# Point mutations in a minibinder against an HTH LytTR-type domain-containing protein

The starting design is an 84-residue helical minibinder that sits against its target, an HTH LytTR-type domain-containing protein from Bacteroidota, mainly through helices 2 and 3. All structures and binding outcomes here are computational predictions, not experimental measurements.

Target sequence: MEKLNFFVRKNHTLHRVNLSDILYINAEGNYCYLIVSNGRKHALKISLRQLLLKLPEDVFIRIHKSYIVNINYLLKLDMKERNAYIQEEVLPIGRTYSNGLTDRLTVM

Starting design: MTPEEAERLVREAGFSEKFVKSVEGAFLDAEEEPDSLPDDIVYLYELALKNGEEAARRFLRVIERGDPELAREVRREIEELESQ

Structure prediction before any mutation:
């Protein structure tokens, strides 16, 4: 059963965040920030590791100790410089995480 | 431990070439950002765990042979994660 229903707590309310709207996730300190396509971001007090376990593996991939990306928003991978291009952002790819990335893509 | 030593030890332990290259990558990344190494090793431990607990423990023994201090730090972090 796919885990598609994320809710972010803000004080006493819960807000839905659609996974399909998430561009990428970055870890900073004790928080992960969900970067949404409309420019919003949501802070979650969770490790990137724990968050990855809750995400669909065929959509979200870890590319760096600090970044998880949504493959559906990936515009370009530069394997020489080890950069991932998502919308207007350039994110680093760690060597640890780079092997097998192209296997996740349909490459013509 | 150097990236080359890590690569050799992990290969000798019977891991796939894909996994071997990912381990080498963690030690190469650490040459530029040393603080990344414990997190990357925990990630690799969990990747090995997908092939069974024996594979994951075998990986940690390789790390312990080459860098006992790193292994101790990683084991401590793994124990914290498993107790949650």
């Amino acid at each position: 059963m796919e885990k598609l229903n994320f809710f972010v707590r803000k004080n006493h309310t819960l807000h839905r965040v659609n996974l399909s709207d998430i561009l990428y996730i970055n870890a900073e300190g004790n928080y992960c920030y969900l970067i949404v396509s409309n420019g919003r971001k949501h802070a979650l007090k969770i490790s990137l590791r724990q968050l990855l376990l809750k995400l669909p593996e065929d959509v979200f991939i870890r590319i760096h100790k600090s970044y998880i990306v949504n493959i559906n928003y990936l515009l370009k991978l530069d394997m020489k410089e080890r950069n991932a291009y998502i919308q207007e952002e350039v994110l680093p790819i760690g060597r640890t995480y780079s092997n097998g990335l192209t296997d996740r893509l349909t490459v013509m | 431990m150097t990236p080359e030593e890590a690569e050799r030890l992990v290969r000798e332990a019977g891991f796939s070439e894909k996994f071997v290259k990912s381990v080498e990558g963690a030690f190469l990344d650490a040459e530029e950002e040393p603080d990344s190494l414990p997190d990357d090793i925990v990630y690799l431990y969990e990747l090995a765990l997908k092939n069974g607990e024996e594979a994951a423990r075998r990986f940690l023994r390789v790390i312990e042979r080459g860098d006992p201090e790193l292994a101790r730090e990683v084991r401590r972090e793994i124990e914290e994660l498993e107790s949650q």

On binder helix 2, Ala26, Leu28 and Asp29 gather around target Arg95 and Thr96, while Lys18 pairs with target Asp103. On helix 3, Asp40, Tyr43 and Leu44 together cover target Thr96 and Tyr97, and Glu46 and Lys50 form salt bridges with target Arg49 and Glu57, respectively. Each variant adds one mutation to the working design, the best so far, and is compared with it. Only improvements are carried forward.

(1) S22I, in helix 2, is predicted to be deleterious. Serine only grazes target Thr96 and Asn99, whereas isoleucine rests against Asn99. Binder Lys18 loses its salt bridge to target Asp103, and binder Ala26 its backbone hydrogen bond to target Thr96, suggesting that the added bulk displaces the helix.

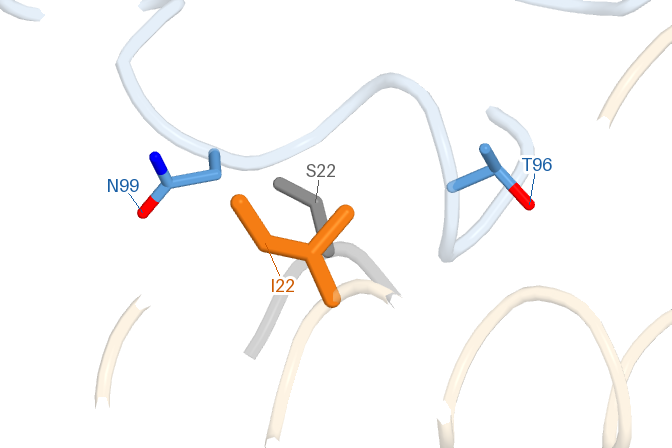
S22I, with the old side chain in gray, the new one in orange, and target Thr96 and Asn99 in blue. In every panel, a dashed line is a polar contact in that particular model; only those that persist from model to model count as bonds in the text.

(2) A26S, in helix 2, is predicted to be neutral. Serine keeps alanine's packing and backbone hydrogen bond with target Thr96, and its hydroxyl finds no new partner. The salt bridge from binder Glu32 to target Arg95 disappears at no evident cost.

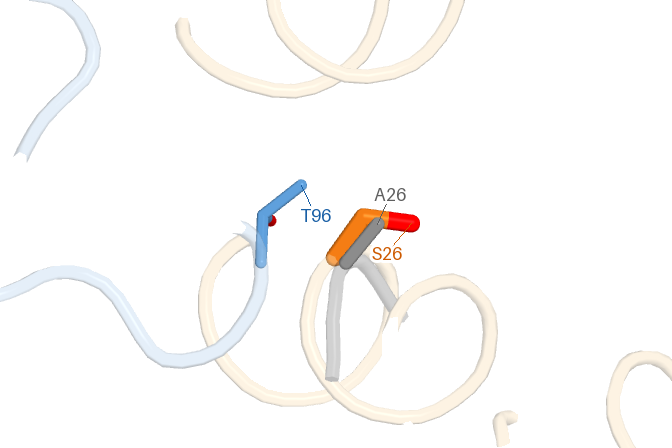
A26S beside target Thr96.

(3) For S36A, in helix 3, the prediction is neutral. Both residues lie against target Lys65, so this contact appears not to need the hydroxyl.

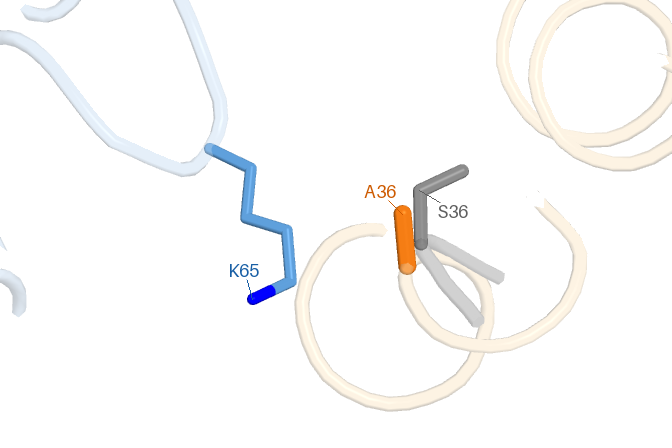
S36A beside target Lys65.

(4) The L81F variant, altered in helix 5, is expected to be neither a stronger nor a weaker binder. Leucine contacts target Arg49, and the larger ring also reaches Gln50 and Leu53. The wider footprint brings no predicted gain, and Leu81 stays.

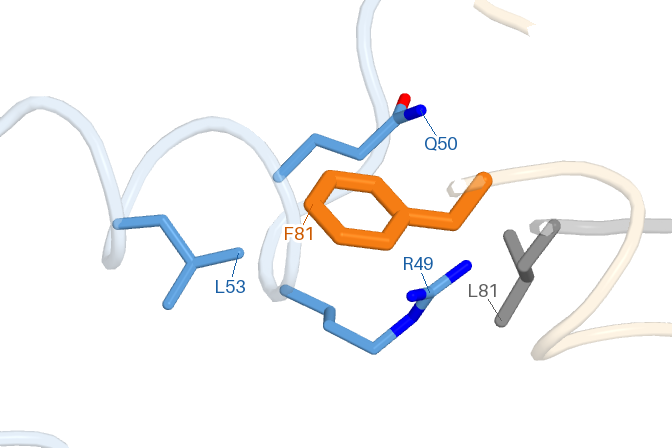
L81F with target Arg49, Gln50 and Leu53.

(5) D40E, in helix 3, is expected to give a weaker binder. Aspartate hydrogen-bonds to and packs against both target Thr96 and Tyr97, while glutamate keeps only the bond to Thr96 and the packing with Tyr97. Binder Ser22 gains a hydrogen bond to the target Thr96 backbone, but binder Asp29 loses its own, along with its contact to target Gly94, and binder Lys18 leaves target Asn99. The extra methylene may upset the spacing of this polar network.

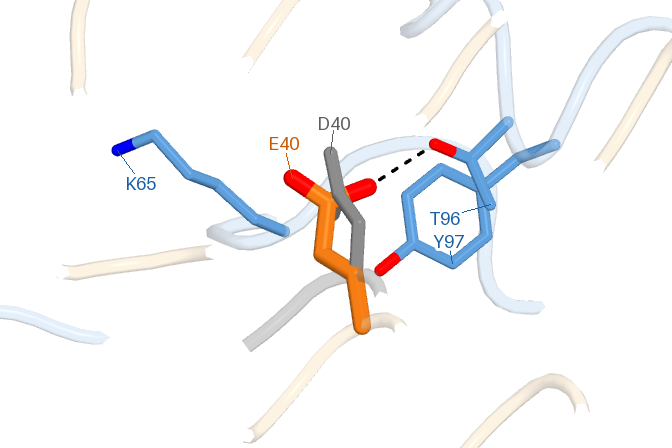
D40E with target Lys65, Thr96 and Tyr97.

(6) S22Y is predicted to be strongly deleterious. The small serine lies at the edge of target Thr96 and Asn99, and with tyrosine the binder has no reliable placement. Crowding by the ring is plausible, though there are no dependable contacts to confirm it.

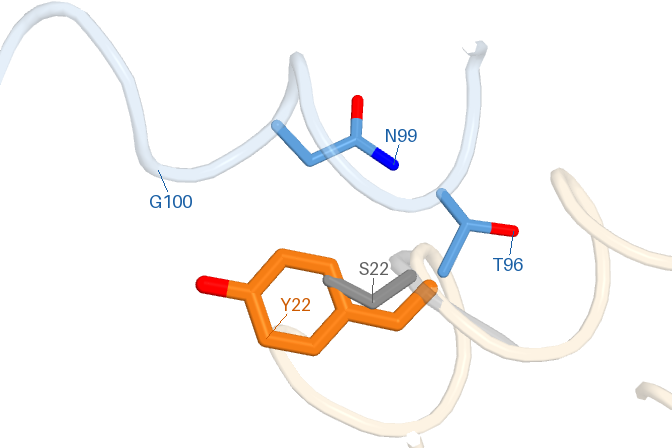
S22Y with target Thr96, Asn99 and Gly100.

(7) With G25A, in helix 2, the design is expected to be a weaker binder. Glycine skims target Arg95 and Thr96. Alanine presses against Arg95, while binder Lys18 loses contact with target Asn99. The helix may pass too close to the target here to accept even a methyl group without shifting.

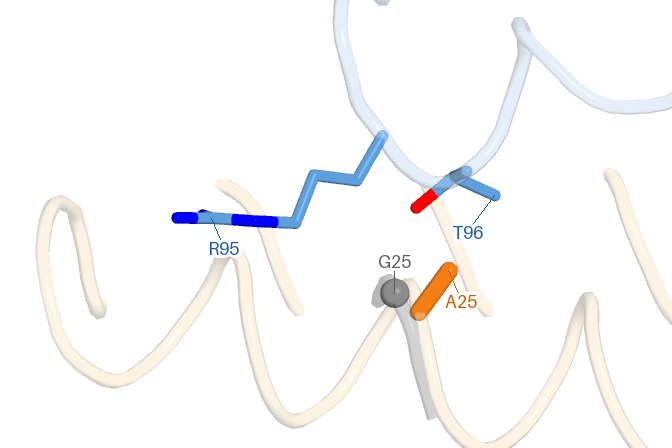
G25A with target Arg95 and Thr96.

(8) Q84L, at the binder's C-terminus, is predicted to be neutral. Glutamine's hydrogen bond to target Gln50 gives way to a marginal leucine contact. A bond at a chain end, probably mobile and competing with water, may contribute little.

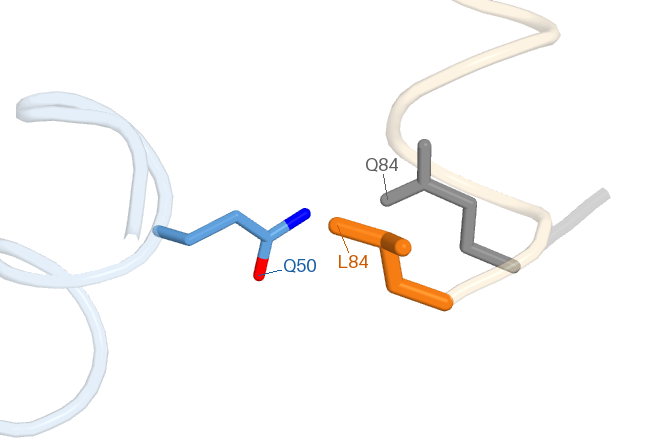
Q84L near target Gln50.

(9) D40F is predicted to be beneficial and enters the working design. Phenylalanine gives up aspartate's hydrogen bonds to target Thr96 and Tyr97, but still packs against both and adds Lys65. Elsewhere, binder Ala26 loses its backbone hydrogen bond to target Thr96, and binder Asp29 and Ser36 lose contact with target Gly94 and Lys65, respectively. The lysine's aliphatic stem, the threonine's methyl and the tyrosine's ring offer nonpolar surface, and covering it probably outweighs these losses.

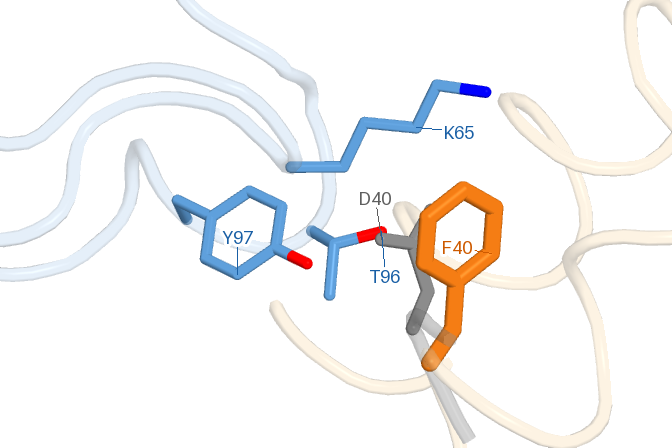
D40F with target Lys65, Thr96 and Tyr97.

(10) The S22K variant is expected to be a much weaker binder. Replacing the serine that borders target Thr96 and Asn99 leaves the bound arrangement uncertain. Branched, aromatic and charged replacements all fare worse here, which points to size as the shared problem.

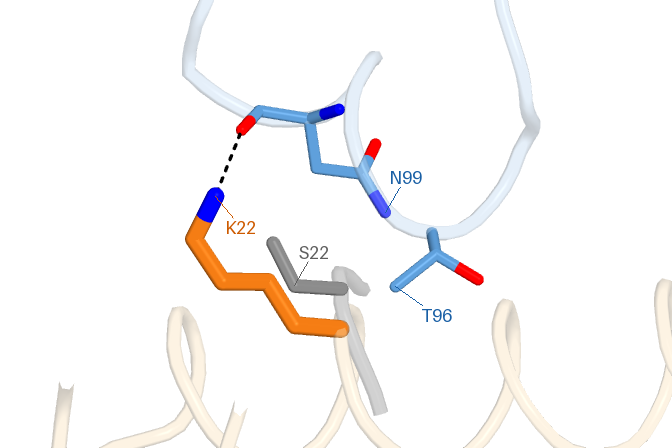
S22K with target Thr96 and Asn99.

(11) E46D, in helix 3, is expected to give a stronger binder and joins D40F in the working design. Aspartate keeps the salt bridge to target Arg49 without glutamate's packing against it. Binder Val42 now meets that arginine, and binder Tyr43 regains the contact with target Arg62 seen at the start. The shorter acid may let helix 3 settle closer while preserving the charge pair.

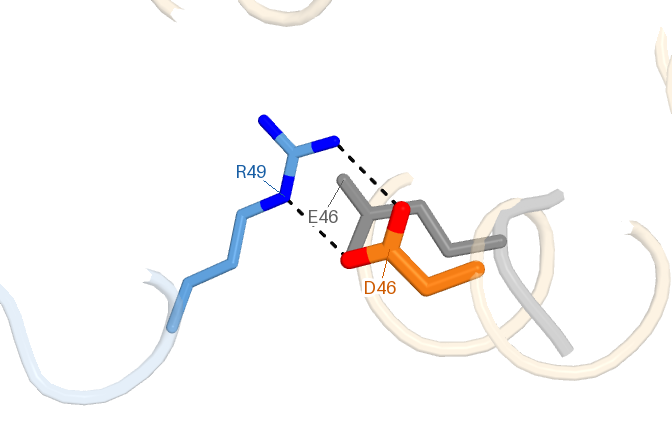
E46D beside target Arg49.

(12) For Y43L, in helix 3, the predicted effect is strongly deleterious. Tyrosine spans target Arg62, Thr96 and Tyr97, whereas the leucine variant cannot be positioned with confidence. Leucine probably lacks the reach and flat aromatic face needed to bridge these residues.

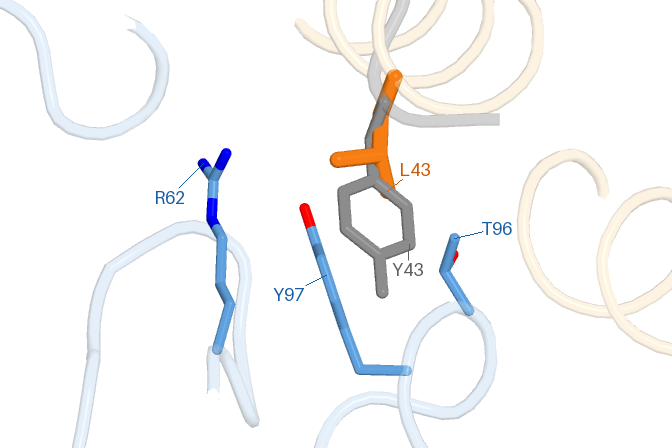
Y43L with target Arg62, Thr96 and Tyr97.

(13) E32D, at the end of helix 2, is predicted to be neutral. In the working design, glutamate only brushes target Arg95, and aspartate does the same with the same charge. Glu32 is retained.

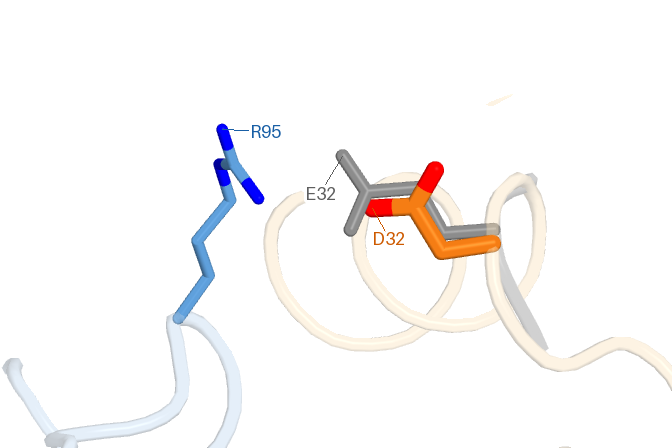
E32D near target Arg95.

(14) L28M, in helix 2, is expected to leave binding about unchanged. Leucine and methionine both lie against target Arg95, and either nonpolar chain seems able to cover its aliphatic portion.

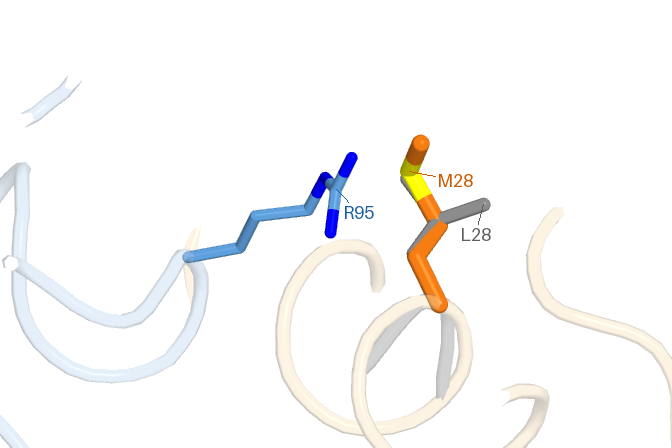
L28M beside target Arg95.

(15) The prediction for K21L, in helix 2, is neutral. Neither residue makes more than glancing contact with target Asn99, so the positive charge appears dispensable to the interface.

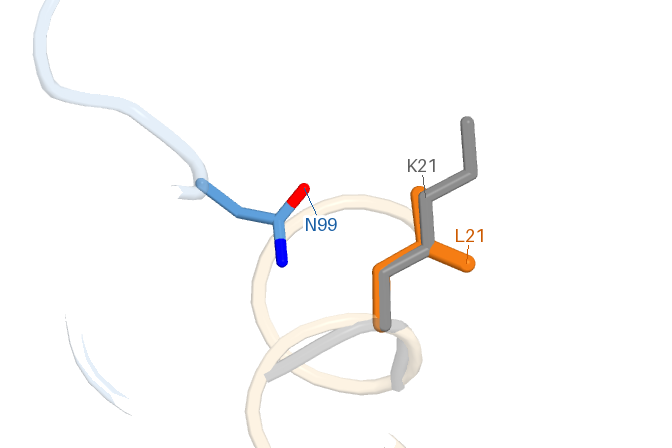
K21L near target Asn99.

(16) With E32V, the design is expected to be a much weaker binder. Glutamate makes only slight contact with target Arg95, yet valine leaves no trustworthy model of the complex. The contacts do not explain this. Loss of the negative charge, or a β-branched residue's poor fit to a helix, may contribute.

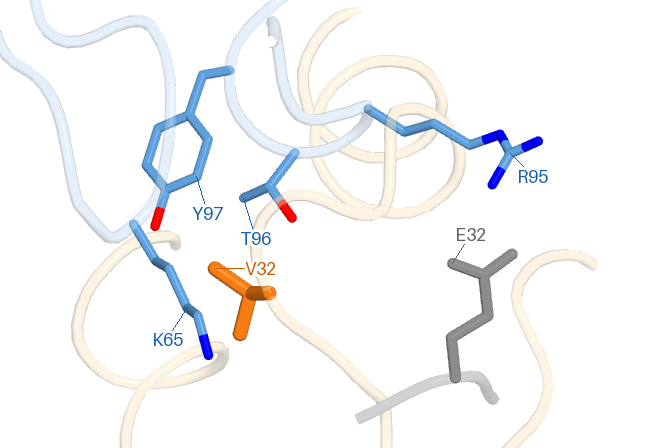
The E32V variant laid onto the earlier design's pose, with target Lys65, Arg95, Thr96 and Tyr97.

The best design overall carries D40F and E46D, and is expected to be a much stronger binder than the starting design. Its interface is predicted with confidence.

Final design: MTPEEAERLVREAGFSEKFVKSVEGAFLDAEEEPDSLPDFIVYLYDLALKNGEEAARRFLRVIERGDPELAREVRREIEELESQ

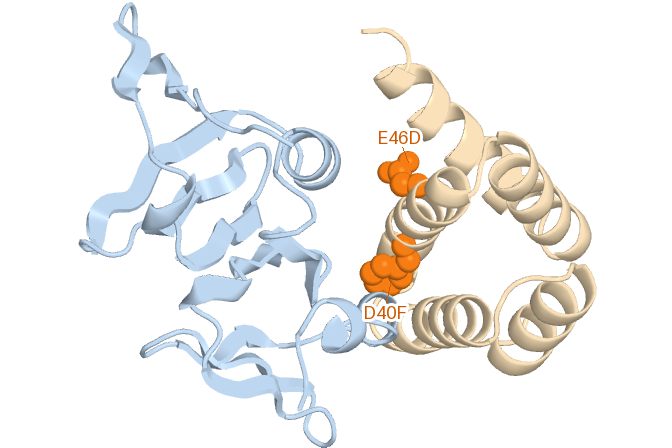
The final complex, with the target in pale blue, the binder in pale orange, and the side chains changed by D40F and E46D as orange spheres.

The predictions favor a binder that surrounds target Arg95, Thr96 and Tyr97. Aromatic side chains suit binder positions 40 and 43, where they cover Thr96 and Tyr97 and extend to target Lys65 and Arg62. Leucine or methionine serves at position 28. Binder Asp29, which was never mutated, supplies a salt bridge to target Arg95 and hydrogen bonds to Arg95 and Thr96. At position 46, aspartate is preferred over glutamate opposite target Arg49. Binder Lys18, Glu33 and Lys50, also untested, pair with target Asp103, Lys65 and Glu57, respectively.

The predictions also favor keeping serine at binder position 22, glycine at 25 and an acid at 32, although these residues make little direct contact. They disfavor added bulk at 22 or 25, valine at 32, glutamate at 40 and leucine in place of the ring at 43.